Mutating a nanobody against a HigB family toxin

The target was a HigB family toxin from a type II toxin-antitoxin system.

Target sequence: MHVISEKMLREFWVVHPDSEAPLRAWSRVVNQAKWKTFADVREAIPHADLVGDLTVFNIGENRYRLIVAVHTNRGKVFVRHVLTHPEYDRGQWKEKPSPPRHQSKTKAPQRKDKPE

Starting nanobody, numbered sequentially along the chain: EVQLVESGGGLVQAGDSLRLSCTASGRTSFPLQTAWFRQAPGKEREFVSVIDWINYQKDYADSVRGRFSISADSAKNTVYLQMNSLKPEDTAVYYCAVNLHLSYRYDREEDGYDHWGQGTQVTVSS

Co-folded model of the target and the binder:
Amino acid sequence: MHVISEKMLREFWVVHPDSEAPLRAWSRVVNQAKWKTFADVREAIPHADLVGDLTVFNIGENRYRLIVAVHTNRGKVFVRHVLTHPEYDRGQWKEKPSPPRHQSKTKAPQRKDKPE
Amino acid sequence: EVQLVESGGGLVQAGDSLRLSCTASGRTSFPLQTAWFRQAPGKEREFVSVIDWINYQKDYADSVRGRFSISADSAKNTVYLQMNSLKPEDTAVYYCAVNLHLSYRYDREEDGYDHWGQGTQVTVSS
């Protein structure tokens, strides 16, 4: 599986140095894994927890939580959050992401005065 | 290329405590697990304790549960085994080992570990 992004992990352990070894070990397991189902995730990392569409891992004893979206059909694991235990307990990571901002990519409605 | 060095062994009396250290040297891949095994004279090497580097989950052989405690200090690349309330039955050479494979499948067995230290002697007299 390809981890997107390992930069988020690095940014976290720069602030929380005791998370570096755990996060590197996690990343190594994931980078070599070929997961097809959540059962495969649990076989590789037995303490993985599925919460809705997200997978939660314990990092370091009870200090940190790593929250990812596993996309088995694309072979990718998207890092959504790396949180301290208090941040995780607040539950804000369960909230729907902010709606996409209004963007000009959307085409204008079809014109009424099409040529015949 | 991983080198493991155990230290902290010695001769103590029953009821005493010892702390063993296992220090990994070099810039190696981070292991999945580090474990302690021990081998008493005339016996097979047996599992003692293991710590998981992802979530620091710990496990112990039944014979040491409640008396031994495993811990890790990632800044020093070191794993400790705190051995309290030592008994003559704990007399053994203690080995640390690292699991560099990506599986927990054999984590209580010698075959689950790729690299071993040379061992440190612990002797507990009556």

All structures and effects on binding described here were computed, not measured.

The first round tested L102S in the nanobody's CDR3, where leucine lay against toxin residues R28, V29 and Q32. The modelled interaction got stronger, and the mutant became the reference, the design on which further mutations were made and judged. Serine retained contact only with Q32, suggesting that leucine's extra bulk had been of little use.

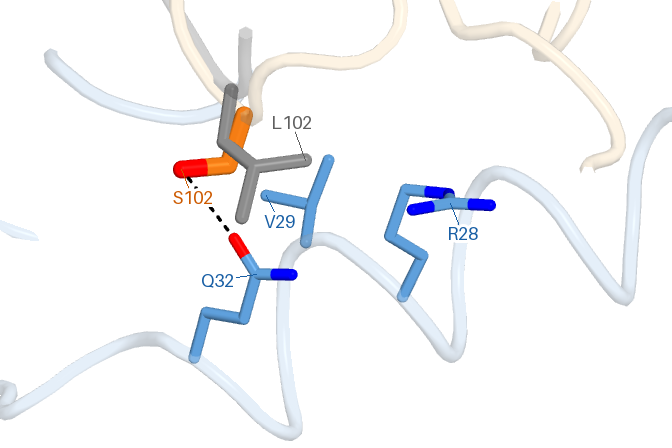
L102S beside toxin R28, V29 and Q32, with the old side chain gray, the new one orange and toxin residues blue. Throughout, dashed lines are the polar contacts of just the one model drawn; the discussion ignores those that don't recur across predictions.

Round 2 made F30L in CDR1. The phenylalanine rested on the toxin's helical residues E20, A21 and R24, and its backbone hydrogen-bonded to R28. The mutant was far less likely to bind, by the model, and was dropped. It could not be placed reliably on the toxin, perhaps because leucine cannot cover the helix as a broad, flat ring does.

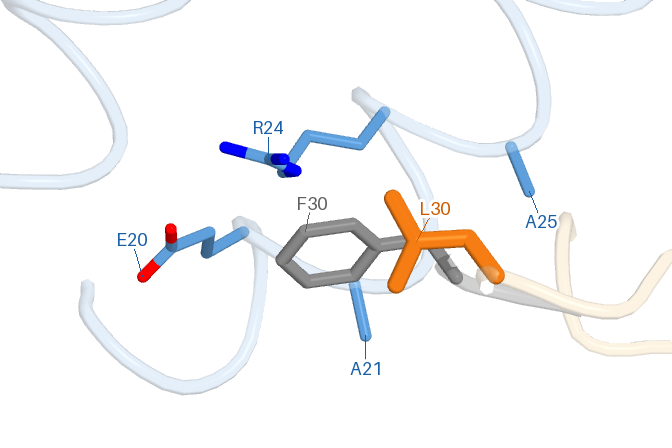
F30L with toxin E20, A21, R24 and A25.

In round 3, S102F replaced the CDR3 serine that touched toxin Q32. It came out behind in the prediction, so serine stayed. The ring settled against toxin A44 instead, while nanobody S29 and S74 lost hydrogen bonds to toxin R28 and D18, respectively. With both leucine and phenylalanine trailing serine, large hydrophobic groups seemed ill suited here.

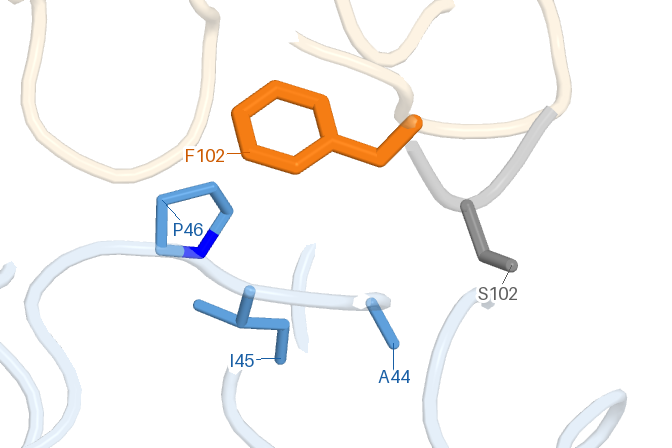
S102F with toxin A44, I45 and P46, the old nanobody superimposed on the new pose.

Round 4 introduced N55F in CDR2, where asparagine contacted toxin H47 and N58 and shared a backbone hydrogen bond with E61. The mutation was computed to be unfavorable and was not kept. Phenylalanine preserved that bond and met toxin I45, P46 and N58, but contact with H47 vanished, as did the bond from nanobody S29 to toxin R28. A compact polar residue probably fitted this partly polar site better.

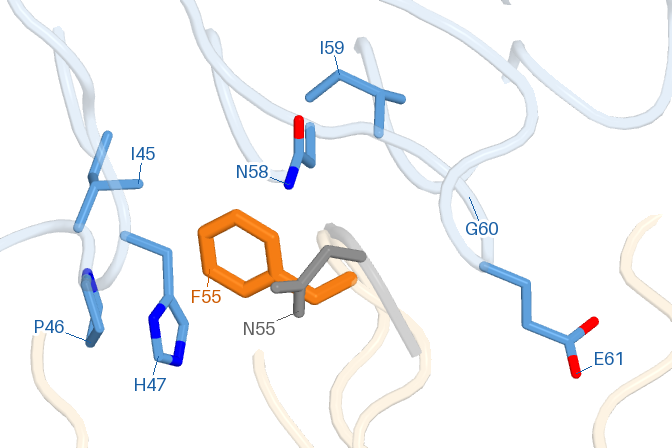
N55F among toxin I45, P46, H47, N58, I59, G60 and E61.

Round 5 tried F30K, exchanging the ring over toxin E20, A21 and R24 for a flexible, charged chain. This was predicted to impair binding severely, and the reference stood. No dependable arrangement of the complex emerged. Lysine might in principle pair with E20, but it lacks a flat face and would bring positive charge near R24 and R28.

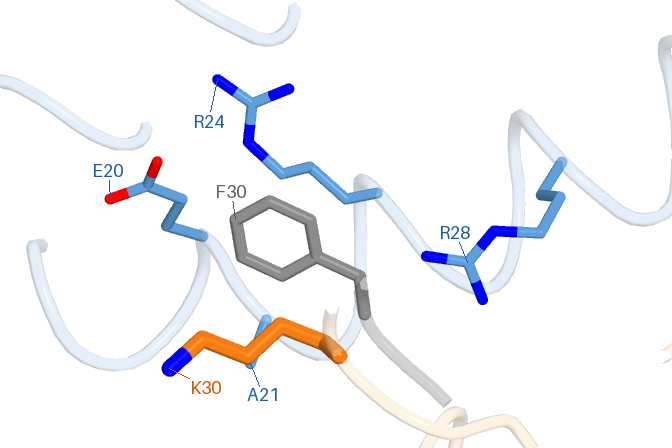
F30K with toxin E20, A21, R24 and R28.

Round 6 tested L32I, at a CDR1 leucine that contacted toxin V29. The mutant came out ahead in the prediction and became the reference, now L32I/L102S. Isoleucine reached toxin R28 as well as V29. In CDR3, L100 gained side-chain contact with R28 and moved its backbone hydrogen bond from R28 to toxin Q32, while S102 traded its packing against Q32 for a backbone bond. Nanobody S74 lost its bond to toxin D18. Branching closer to the backbone may have seated both loops better on the helix.

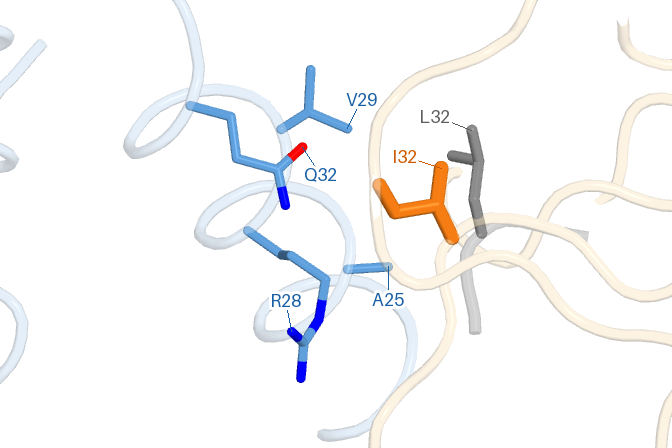
L32I with toxin A25, R28, V29 and Q32.

In round 7, L100D altered the CDR3 leucine that leaned on toxin R28 and bonded through its backbone to Q32. The modelled interaction got weaker, and leucine was retained. Aspartate made the same contacts, so these did not explain the decline. Although an acid beside arginine looks attractive, stripping water from its charge may have cost more than the pairing returned.

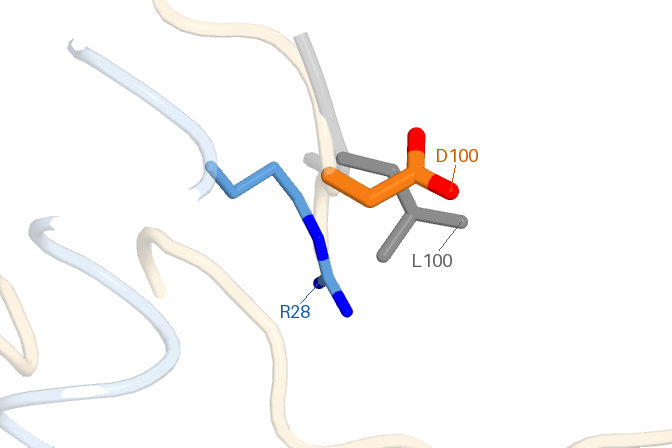
L100D next to toxin R28.

Round 8 applied F30L to the updated reference, whose ring still covered toxin E20, A21 and R24. The mutation was computed to be strongly unfavorable and was discarded. Leucine kept the backbone bond to R28 but otherwise reached only A21, and nanobody L100 and S102 lost their holds on toxin R28 and Q32. A salt bridge from nanobody K58 to toxin E61 and a contact between nanobody Y104 and toxin P46 appeared, but apparently could not compensate.

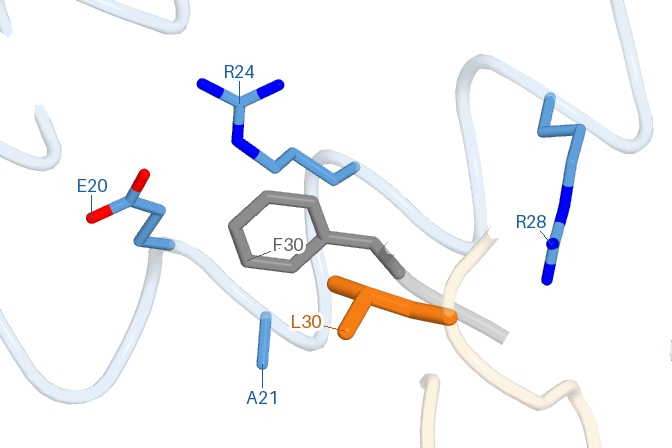
F30L with toxin E20, A21, R24 and R28.

Round 9 made S29R, at a CDR1 serine that only grazed toxin R28. By the model, the mutant was more likely to bind, and S29R/L32I/L102S became the reference. Arginine also did no more than brush R28, and the new contact lay elsewhere, between nanobody Y104 and toxin A44. The effect may have been indirect, as the local contacts offered no explanation.

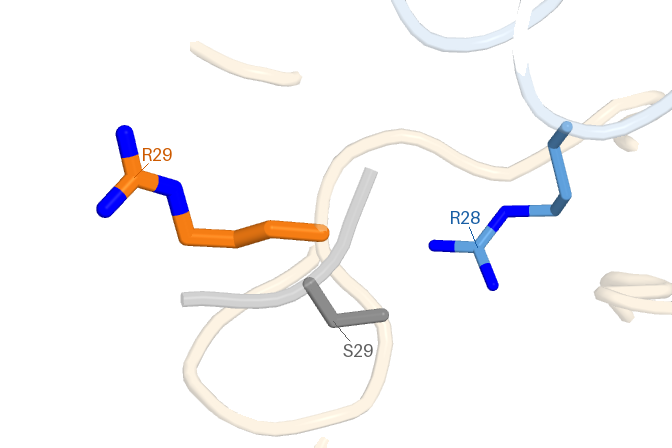
S29R near toxin R28.

Round 10 examined N55R. In the reference, this CDR2 asparagine touched toxin N58 and paired with the backbone of E61. The modelled interaction became much weaker, so asparagine stayed. Arginine merely skimmed toxin E43, A44, P46 and H47, the backbone bond was gone, and nanobody Q57 let go of H47. Like phenylalanine, arginine was probably too large for the site.

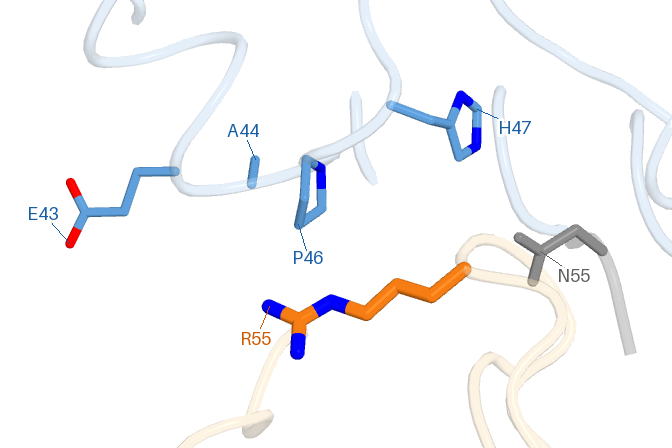
N55R with toxin E43, A44, P46 and H47, the old nanobody superimposed on the new pose.

In round 11, I54L changed a CDR2 isoleucine nestled against toxin A25, W26 and I45, with a backbone hydrogen bond to G60. It fell far behind in the prediction and was set aside. Leucine kept the bond and the contacts with W26 and I45, but left A25 and touched I59. Since the two side chains are isomers, this hydrophobic patch appeared to select for shape.

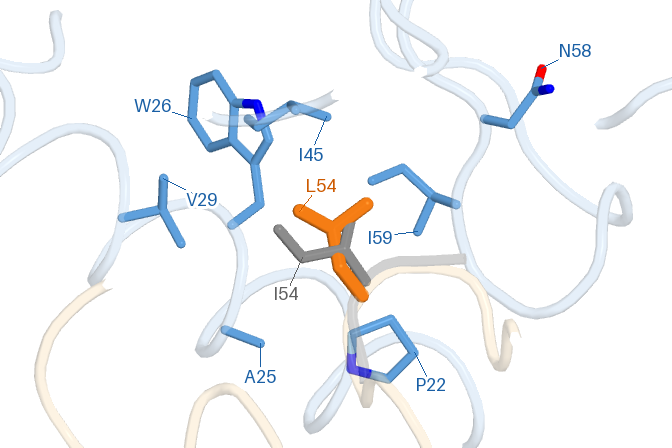
I54L among toxin P22, A25, W26, V29, I45, N58 and I59.

Round 12 tested I54Q, putting an amide in place of the isoleucine against toxin A25, W26 and I45. Binding was predicted to be greatly impaired, and the reference was unchanged. The model found no trustworthy placement for the mutant. Glutamine lacks isoleucine's branched shape, and its polar tip would probably find few partners on this nonpolar surface.

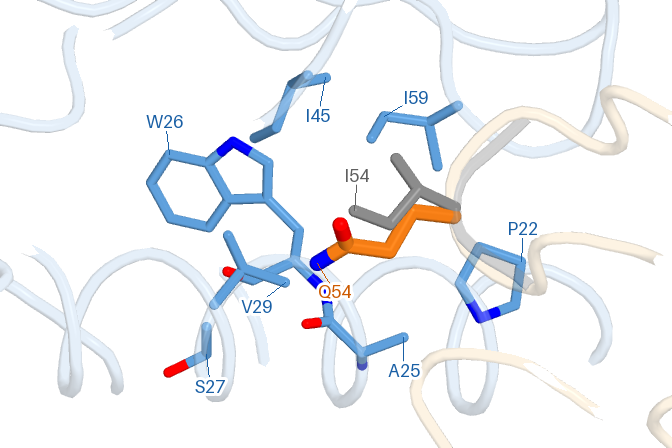
I54Q with toxin P22, A25, W26, S27, V29, I45 and I59, the mutant superimposed on the earlier design's pose.

Round 13 turned to F30R, replacing the CDR1 ring that lay across toxin E20, A21 and R24. The mutant was much less likely to bind, by the model, and was not carried forward. Its position on the toxin was left uncertain. Arginine has a planar tip, but that charged group seemed no substitute for an aromatic ring.

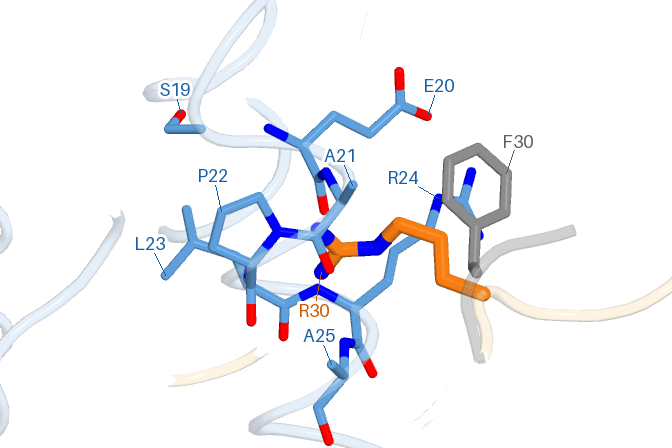
F30R with toxin S19, E20, A21, P22, L23, R24 and A25, the mutant superimposed on the earlier design's pose.

Round 14 made Q57E in CDR2, where glutamine both rested against toxin H47 and hydrogen-bonded to it. The prediction was about level with the reference, which was kept. Glutamate maintained the hydrogen bond, though the packing with H47 lapsed, as did the contact of nanobody Y104 with toxin A44. Either side chain can accept a hydrogen bond from histidine, which may explain the tolerance.

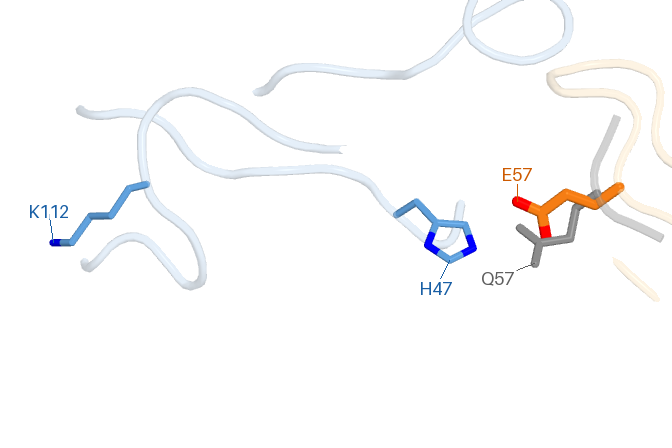
Q57E with toxin H47 and K112.

In round 15, Y56G removed a CDR2 side chain that spanned toxin P22, G60 and E61. This was computed to be highly unfavorable, and tyrosine remained. Glycine had only marginal contact with E61, and nanobody S102 exchanged its bond to toxin Q32 for one to the backbone of A44. Losing the ring likely left this surface uncovered, and glycine may also have loosened the loop.

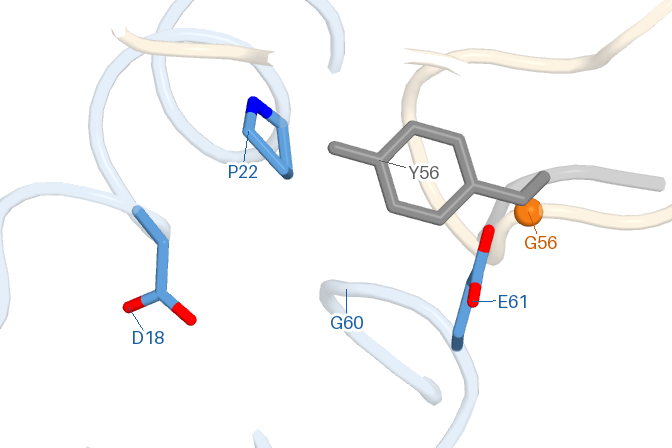
Y56G with toxin D18, P22, G60 and E61.

Round 16 tested I32L, restoring the original CDR1 residue where isoleucine contacted toxin R28 and V29. The modelled interaction weakened sharply, so isoleucine was kept. Leucine touched V29 alone. Nanobody L100 lost its contact with toxin R28 and Q57 its grip on toxin H47, although nanobody S74 gained contact with toxin D18. As in round 6, isoleucine appeared to support the fit beyond its own position.

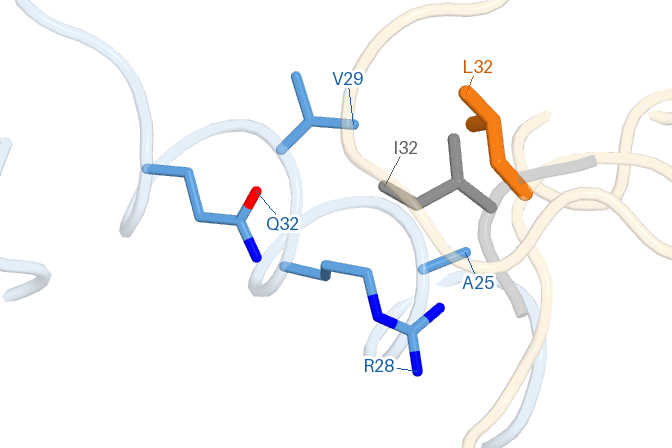
I32L with toxin A25, R28, V29 and Q32.

Round 17 introduced L100Q, at the CDR3 leucine lying against toxin R28 with its backbone bonded to Q32. Predicted binding was essentially unchanged, and the reference stood. Glutamine preserved both interactions. Taken with the aspartate result, this suggested that the site accepts an uncharged side chain of similar size, whether polar or not.

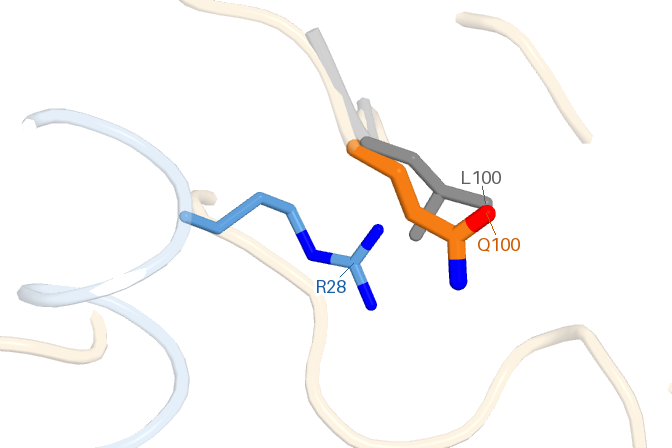
L100Q next to toxin R28.

Round 18 made F30L in the reference containing R29, where phenylalanine still met toxin E20, A21 and R24. The mutant came out far behind in the prediction and was dropped. Leucine kept A21, R24 and the backbone bond to R28 but missed E20, and nanobody L100 and S102 lost their earlier interactions with toxin R28 and Q32. New ones formed from nanobody I32, H101 and S102 to toxin A25, Q32 and A44, respectively. The ring may therefore have helped position CDR3 as well as cover the helix.

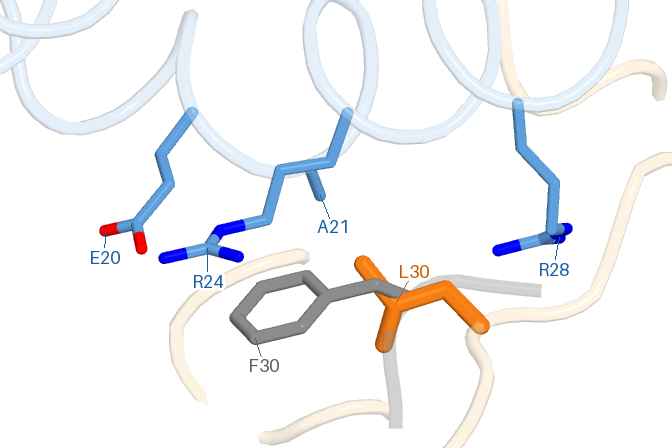
F30L with toxin E20, A21, R24 and R28.

The best design overall was S29R/L32I/L102S. It had a confidently modelled interface and was predicted to bind far better than the starting nanobody.

Final sequence: EVQLVESGGGLVQAGDSLRLSCTASGRTRFPIQTAWFRQAPGKEREFVSVIDWINYQKDYADSVRGRFSISADSAKNTVYLQMNSLKPEDTAVYYCAVNLHSSYRYDREEDGYDHWGQGTQVTVSS

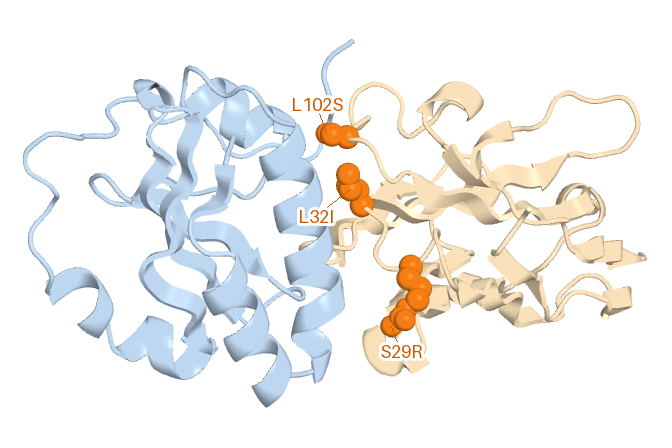
The final complex, with the toxin pale blue, the nanobody pale orange and side chains that differ from the start as orange spheres.

For this toxin, the predictions favored an interface carried by closely fitted hydrophobic side chains in CDR1 and CDR2. Nanobody position 30 called for phenylalanine over toxin E20, A21 and R24, and position 56 for tyrosine across P22, G60 and E61. Isoleucine was preferred both at position 54, against toxin A25, W26 and I45, and at position 32, against R28 and V29. A compact asparagine at 55 suited the backbone pairing of CDR2 with toxin G60 and E61, and a small serine at 102 suited the site by toxin Q32. Arginine was favored over serine at 29, for unclear reasons. There was more latitude at 57, where glutamine or glutamate could bond to toxin H47, and at 100, where leucine or glutamine could lie against toxin R28.

The predictions argued against leucine or a positive side chain at nanobody position 30, leucine at 32, leucine or glutamine at 54, bulky residues at 55 or 102, glycine at 56 and aspartate at 100. At the closely fitted sites, even exchanging isoleucine for leucine carried a large predicted cost.